# Edits to a minibinder against an anaerobic ribonucleoside-triphosphate reductase activating protein

Target, from a Pseudobdellovibrionaceae bacterium (possibly one domain): MRYSDIKIVLQEVPTEISLAFFITGCPLRCPGCHSVREWNGSIGSELSDKVLENFLQKYQIYISCVLFLGGEWYNETLVKHLKKIKELGFKTALYTGLNKKDVPIEILKNLDYLKYGSYQQQLGGLSSSMTNQNLINVHTNESLNKYFLQGGFDDSAERSANQ

Starting binder, 91 residues: QEYDFEFLRALQEAAQDFKETGDKEEFREYMREDFPDFFEEDDDFAKFLEEKFKNEEFLDKLIKIIQALLDDELSKKYDDVTLDFRIIDYY

Co-folded model of the target and the binder:
């Protein structure tokens, strides 16, 4: 498992401040994908157990969650990392292009948050009202997509007013 | 993608003031006054931060991470981690 970039992100998991790893080698190759550079699994640095632990020690007081942008194609390694992150007291999140049903059960068991659905340029991403993608709290199955629509934090007064 | 030093300091000061006062209109005016072009493009992000600032744990962590980024900038040992507040759409 290799990563091309690391960011602290404020929006991608709306209830968390996340350390995000941009995992390389995505097999899906979605047209118009923002992560085209990450399709090459040979680029980036190795995400070993030691490397992960060093980043978590450095940023532990600043973050509450670790986000993997991809990496489910390295099933055993991802599960190992997710278990370690949970043991260290962080929440876990995955952004995948898979459908929910296709996410391996051992990965899903170790997630607090999951974004699923392939990127389809005509539908847009999580900030689009037409998106096929869904971000969920895995424990409650609650959709968090509302946080991405036109500011993401503006709760409509009409929660169930229609139908 | 990367925030400049002035923006990071302004955001940290605004976050500290908001923690003390809870005044989200003052926060918006402060950030827009100093960084009008940025917030005109990301007005939804400013609203997002206002809602996040109601969470005291989030606010405390944000202040700390900005200080850590400012310290690494000054030390000339720049961290390979950047702060990003834009929505990232993958796959």
């Amino acid at each position: 498992m290799r990563y091309s970039d690391i960011k602290i992100v404020l929006q991608e998991v709306p209830t968390e401040i996340s350390l995000a790893f941009f995992i390389t080698g995505c097999p899906l190759r979605c047209p118009g994908c923002h992560s085209v550079r990450e399709w090459n699994g040979s680029i980036g640095s190795e995400l070993s157990d030691k490397v992960l632990e060093n980043f978590l020690q450095k940023y532990q007081i600043y973050i509450s969650c670790v986000l993997f942008l991809g990496g489910e194609w390295y099933n055993e390694t991802l599960v190992k990392h997710l278990k370690k992150i949970k043991e260290l007291g962080f929440k876990t999140a995955l952004y995948t292009g898979l459908n929910k049903k296709d996410v391996p059960i051992e990965i899903l068991k170790n997630l607090d948050y999951l974004k699923y659905g392939s990127y389809q340029q005509q539908l847009g991403g999580l900030s689009s009202s037409m998106t096929n993608q869904n971000l969920i709290n895995v424990h409650t199955n609650e959709s968090l997509n509302k946080y991405f629509l036109q500011g993401g934090f503006d709760d409509s007064a009409e929660r169930s007013a229609n139908q | 993608q990367e925030y400049d030093f002035e923006f990071l300091r302004a955001l940290q000061e605004a976050a500290q003031d908001f923690k003390e006062t809870g005044d989200k209109e003052e926060f918006r005016e402060y950030m827009r006054e100093d960084f009008p072009d940025f917030f005109e493009e990301d007005d939804d992000f400013a609203k997002f931060l206002e809602e996040k600032f109601k969470n005291e744990e989030f606010l405390d962590k944000l202040i700390k991470i900005i200080q850590a980024l400012l310290d690494d900038e000054l030390s000339k040992k720049y961290d390979d981690v950047t702060l990003d507040f834009r929505i990232i759409d993958y796959y």

The binder's fourth and fifth helices lie against target L10, Q11, P14, I17 and Y62. Its short strand pairs with the target strand around I8, and its C-terminal tail reaches target F22, L69 and Y119. All structures and binding outcomes here are computed, not measured. Each trial edits the current lead, initially the starting binder.

## Trial 1: D79M/D84N

Binder loop residue D79 grazes target K58 and Y59, while strand residue D84 forms a salt bridge with target K7. Provided D79M/D84N is present, the predicted hold on the target stays about the same, so the pair is not kept. M79 packs against target Y59, and N84 still touches K7 without the salt bridge. That charge pair may be dispensable, or its loss offset.

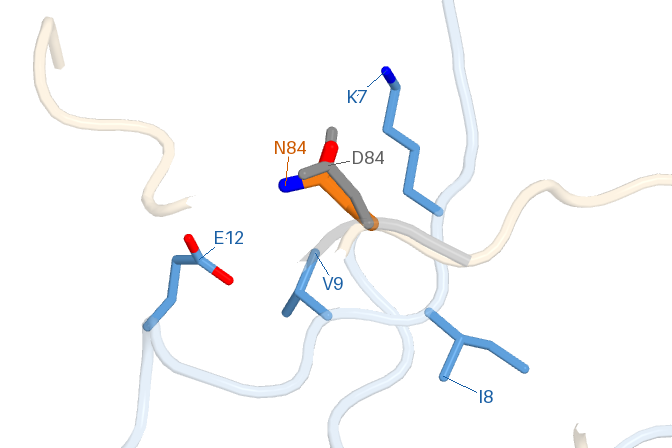
D84N near target K7, I8, V9 and E12, with the old side chain gray, the new one orange and target residues blue. These views use one predicted model apiece and draw its polar contacts as dashes; the text goes by what most predictions agree on, which may be fewer bonds.

## Trial 2: K47F/I88N

K47, in helix 4, brushes target F153; tail residue I88 packs against target E12 and F22. The predicted outcome of K47F/I88N is no real change in binding, and the lead stands. F47 only skims the target, and polar N88 makes no lasting contact. The contacts do not explain why losing the isoleucine's packing costs so little.

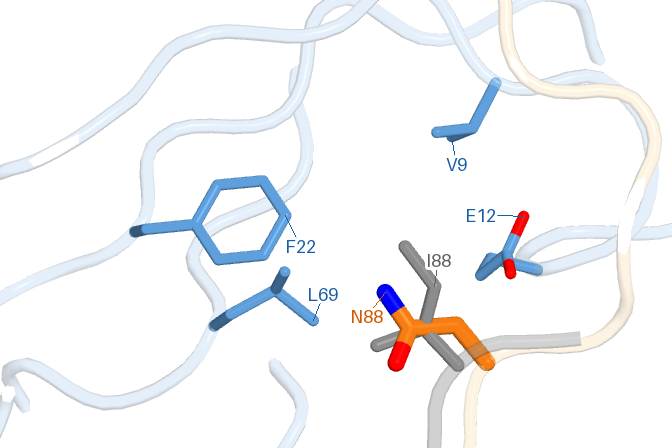
I88N near target V9, E12, F22 and L69.

## Trial 3: K47L

This edit changes K47 alone, at its glancing contact with target F153. Modelling places K47L level with the current lead, and it is not adopted. L47 has no stable target contact, suggesting that this position is too peripheral for a hydrophobic side chain to help.

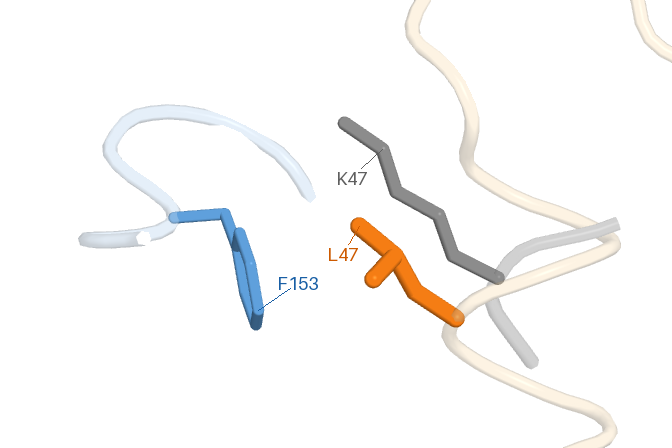
K47L near target F153.

## Trial 4: F48Q/D84W

F48, in helix 4, packs against target L10 and Q11, and D84 pairs with target K7. Predicted affinity with F48Q/D84W is essentially unaltered; neither edit is kept. Q48 retains only the Q11 contact, while binder K52 gains hydrogen bonds nearby. W84 rests against target K7 and preserves the backbone bonds to I8 and L10, which probably matter more than the side chain here.

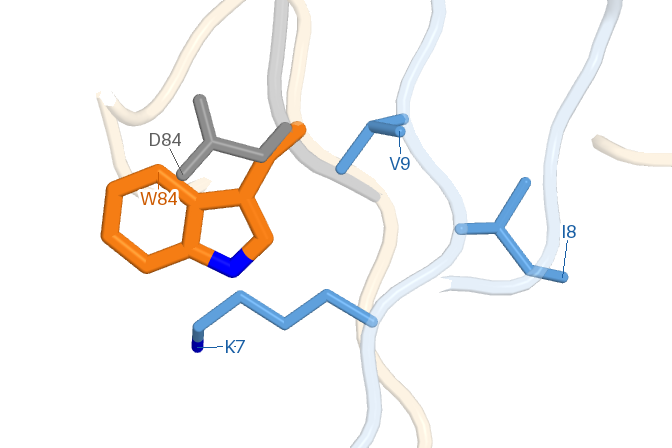
D84W near target K7, I8 and V9.

## Trial 5: D43K/D84N

D43, in helix 4, has no persistent target contact, and D84 holds the salt bridge to target K7. The computed interface with D43K/D84N is likely better than that of the current lead, and both edits carry forward. K43 also stays clear of the target. N84 keeps the strand pairing, while target K7 finds new partners in binder E2 and T82. D84N brought no gain alongside D79M, so D43K or the combination may be responsible, perhaps by reducing the binder's negative charge.

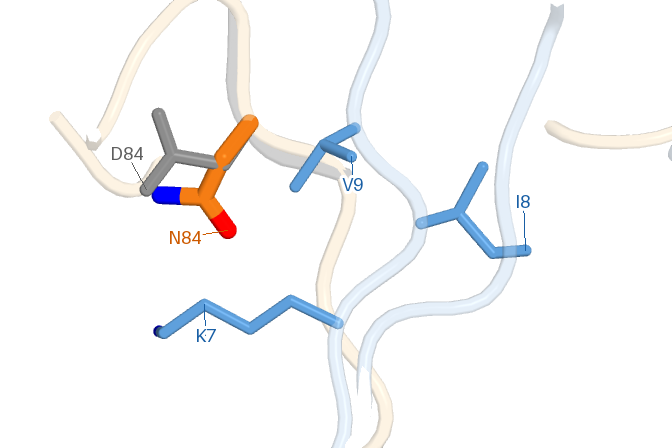
D84N near target K7, I8 and V9.

## Trial 6: F58I/L62V

In helix 5, F58 packs against target I17 and L62 lightly touches target L10. When F58I/L62V is introduced, predicted binding holds steady, leaving the lead unchanged. The binder shifts: I58 still meets target I17, V62 grazes it, and binder F48 gains target P14 and Y147. Smaller hydrophobic residues seem to be accommodated by this resettling.

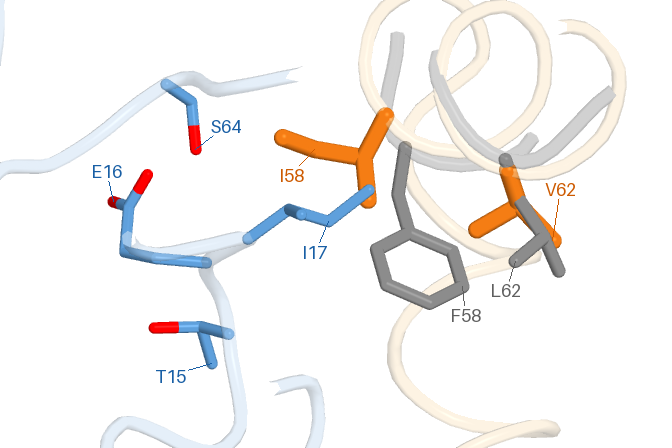
F58I/L62V near target T15, E16, I17 and S64, with the old binder laid onto the new pose.

## Trial 7: Y78R/Y90F

Loop residue Y78 has no regular target contact in this lead, and tail residue Y90 packs against target H34. With Y78R/Y90F present, the binder's hold is expected to remain similar, and the pair is dropped. R78 is likewise unengaged, while F90 touches target H34 and Y119. The ring appears sufficient without its hydroxyl in this pose.

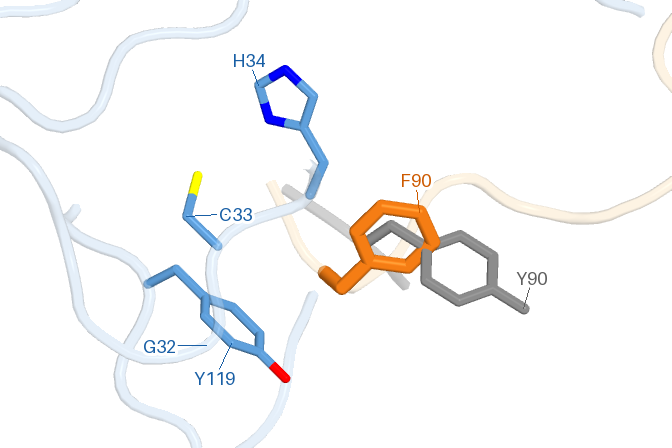
Y90F near target G32, C33, H34 and Y119.

## Trial 8: L83W/R86I

Strand residue L83 packs against target I8 and L10, and tail residue R86 hydrogen-bonds to target Q11 and S127. The predicted outcome of L83W/R86I is a loss of binding, so the lead stays. The variant cannot be placed reliably on the target, leaving its contacts unknown. Tryptophan may crowd the paired strands, and isoleucine cannot make arginine's side-chain hydrogen bonds; either could contribute.

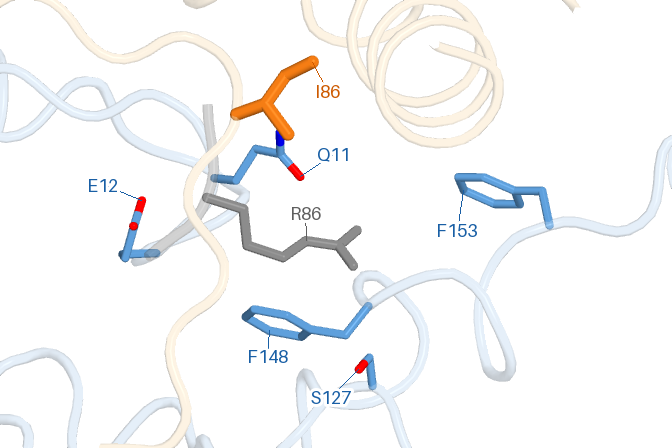
R86I near target Q11, E12, S127, F148 and F153.

## Trial 9: E51N/Y91F

E51, in helix 4, lies against target F153, while terminal Y91 packs against target F22, S35 and L69. Modelling ranks E51N/Y91F about even with the current lead, and the pair is set aside. N51 keeps the F153 contact. F91 settles among target C26, L69, G70 and W73, a largely nonpolar patch that plausibly suits either ring.

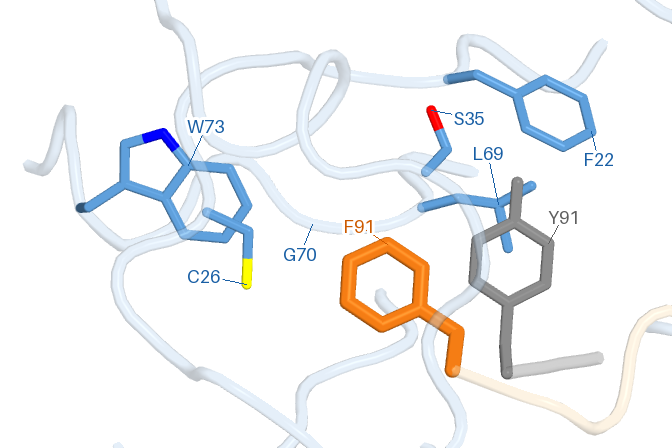
Y91F near target F22, C26, S35, L69, G70 and W73.

## Trial 10: E29N/K61R/I87K

E29, in helix 2, is off the interface. K61, in helix 5, touches target I17, and tail residue I87 packs against target K7, V9, E12 and F22. Predicted affinity with E29N/K61R/I87K is improved, making this the current lead.

The pose shifts, with N29 still unengaged. R61 hydrogen-bonds to the backbone of target Q60 and I63 and packs against Y62, I63 and S64. K87 lies along target Q11 and F148, bonding to the F148 backbone. Long basic side chains can both pack and donate hydrogen bonds to exposed carbonyls, which may explain the gain, though no edit is isolated.

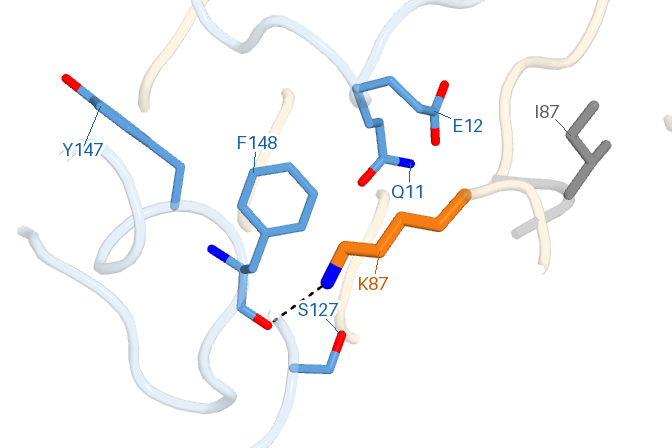
I87K near target Q11, E12, S127, Y147 and F148, with the old binder laid onto the new pose.

## Trial 11: Y78Q/R86Q

Y78 now packs against target K58, Y59 and Y62, whereas R86 only brushes target Q11 and E12. The computed interface with Y78Q/R86Q is likely worse than that of the current lead, which is retained. Q86 remains marginal, Q78 disengages, and binder D80 loses its bonds to target K58 and Y59. The ring probably supports this loop in the present pose; it had no such contacts when Y78R was tolerated. A cost from R86Q remains possible.

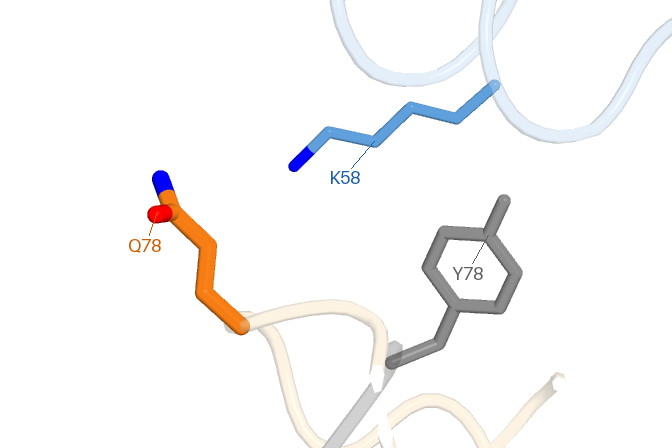
Y78Q near target K58, with the old binder laid onto the new pose.

## Trial 12: F45Y/K47D/F48Y

Along helix 4, F45 touches target L10, K47 touches G151, and F48 covers L10, Q11 and P14. When F45Y/K47D/F48Y is introduced, predicted binding declines, and the edits are discarded. Both tyrosines pack against target Q11 rather than L10, although Y48 bonds to the L10 backbone; D47 loses contact. Reduced nonpolar packing or an added acid near target D154 may be responsible. F48Q was tolerated earlier, so polarity at 48 is an incomplete explanation.

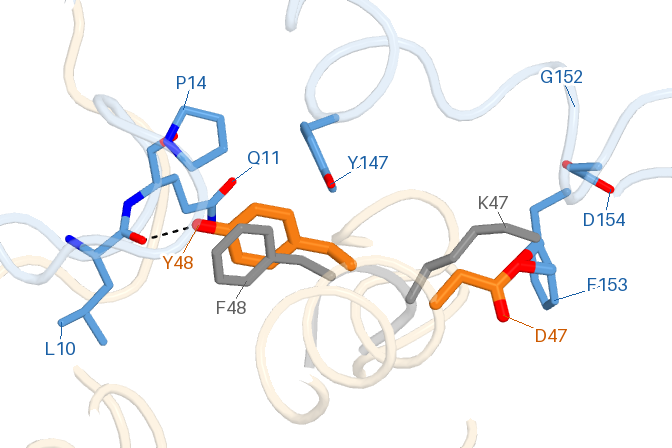
F48Y and K47D near target L10, Q11, P14, Y147, F153 and D154.

## Trial 13: R61L/I88T

R61 bonds to the backbone of target Q60 and I63, and I88 packs against target V9, E12 and F22. Provided R61L/I88T is present, the predicted hold loosens, so the lead is unchanged. L61 packs against target I17, Y62 and I63 but cannot replace arginine's hydrogen bonds. T88 gains a bond to target E12 while giving up V9 and F22. The earlier tolerance of I88N points tentatively to R61L, though the lead differed then.

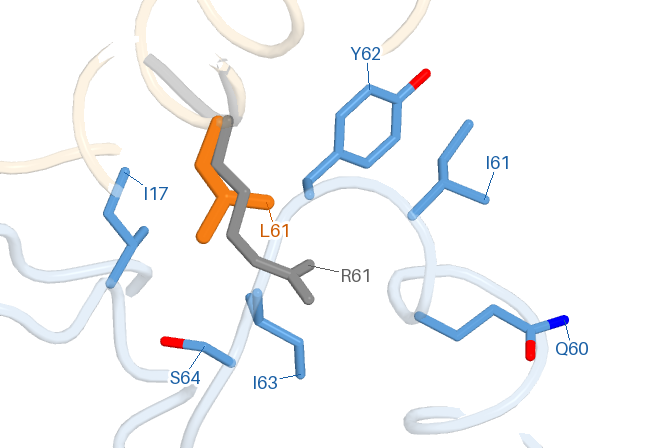
R61L near target I17, Q60, I61, Y62, I63 and S64.

## Trial 14: E51N

E51 still rests against target F153 and is now edited alone. The predicted outcome of E51N is a gain in binding, and it is carried forward. N51 keeps the packing and adds a hydrogen bond to the F153 backbone, while binder K54 reaches target D155. An amide can donate a bond where a carboxylate cannot, and may sit more comfortably near target D154 and D155. That bond was absent in the neutral trial 9, so the benefit seems to depend on context.

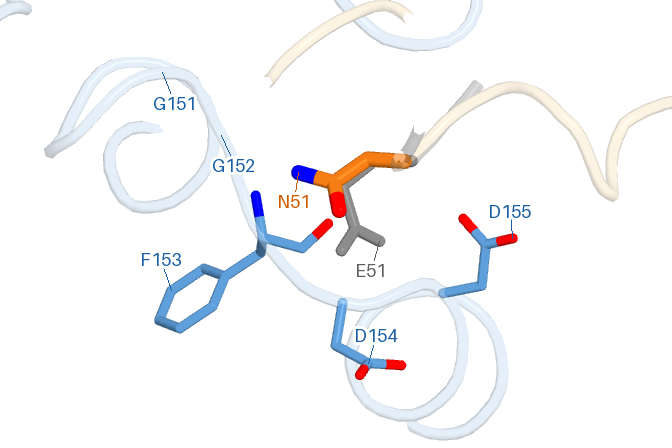
E51N near target G151, G152, F153, D154 and D155.

## Trial 15: E25K/N55H

Neither E25, in helix 2, nor loop residue N55 has a lasting target contact. Modelling places E25K/N55H above the current lead, which it replaces. Both new residues also remain off the interface, while binder V81 gains target L19 and F45 gains Q11. The effect is presumably indirect, and the contacts do not reveal its cause.

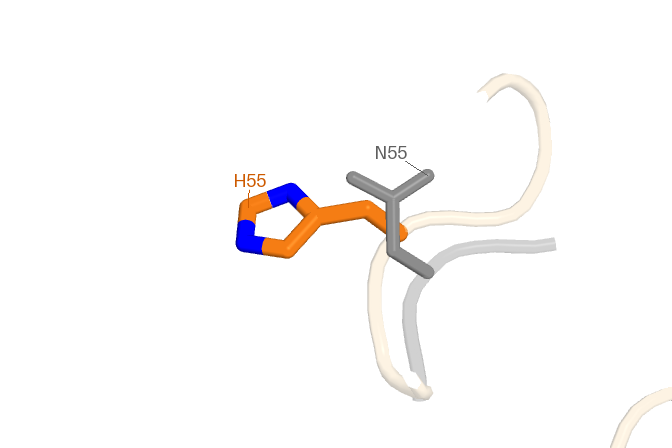
N55H, with no target residue close enough to be drawn.

## Trial 16: R28L/I65L

R28, in helix 2, does not engage the target; I65, in helix 5, packs against target I17 and Y62. Predicted affinity with R28L/I65L is severely compromised, and the lead stands. L28 makes no contact. L65 keeps target Y62 but trades I17 for I8, and binder V81 loses target K7, L19 and F55. Leucine's different branching may displace the adjacent loop, although R28L could instead disturb the binder itself.

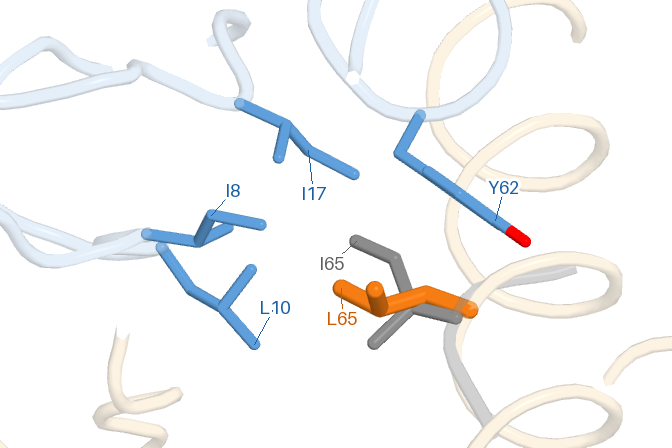
I65L near target I8, L10, I17 and Y62.

## Trial 17: E26K

E26 is another helix 2 residue without a stable target contact. The computed interface with E26K is likely worse than that of the current lead, so the edit is not kept. K26 remains unengaged, yet binder V81 loses target L19 and F55. The link is unexplained, but the result argues against positive charge being generally helpful.

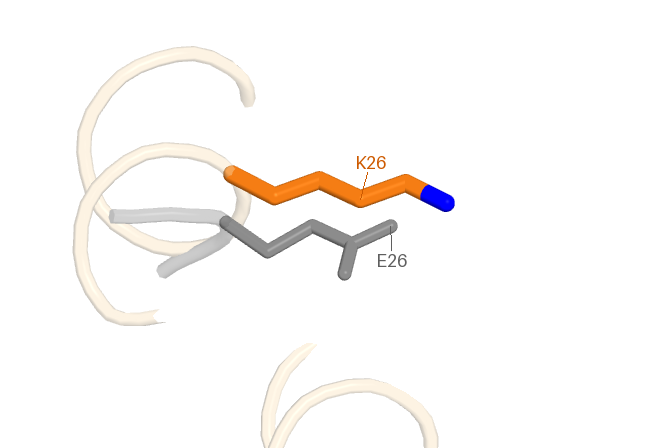
E26K, with no target residue close enough to be drawn.

## The resulting design

The best design comes from trial 15 and carries E25K/E29N/D43K/E51N/N55H/K61R/D84N/I87K. Its interface is confidently modelled, and its predicted binding is far better than the starting binder's.

Final sequence: QEYDFEFLRALQEAAQDFKETGDKKEFRNYMREDFPDFFEEDKDFAKFLENKFKHEEFLDRLIKIIQALLDDELSKKYDDVTLNFRKIDYY

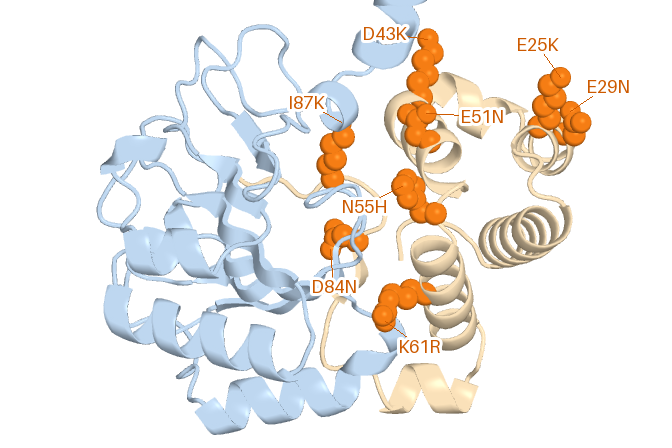
The final complex, with the target pale blue, the binder pale orange and side chains that differ from the start as orange spheres.

## What the target wants

The predictions favor a binder strand at 82–84 paired with the backbone of target I6, I8 and L10, with compact hydrophobic residues at 81 and 83; position 84 is permissive. Nonpolar binder F45 and F48 cover target L10, F58 and I65 meet target I17, and Y78 lies against target K58, Y59 and Y62. In the tail, I88 packs against target V9 and F22, though asparagine was tolerated there, and positions 90 and 91 accept either tyrosine or phenylalanine.

Around this packing, the predictions favor side chains that donate hydrogen bonds to the target backbone: arginine at 61, lysine at 87 and asparagine at 51, of which only the last was tested alone. They disfavor E26K and the combinations containing tryptophan at 83, leucine at 61 or 65, replacements of R86, glutamine at 78, or tyrosines at 45 and 48 with aspartate at 47. Individual blame within those combinations remains uncertain.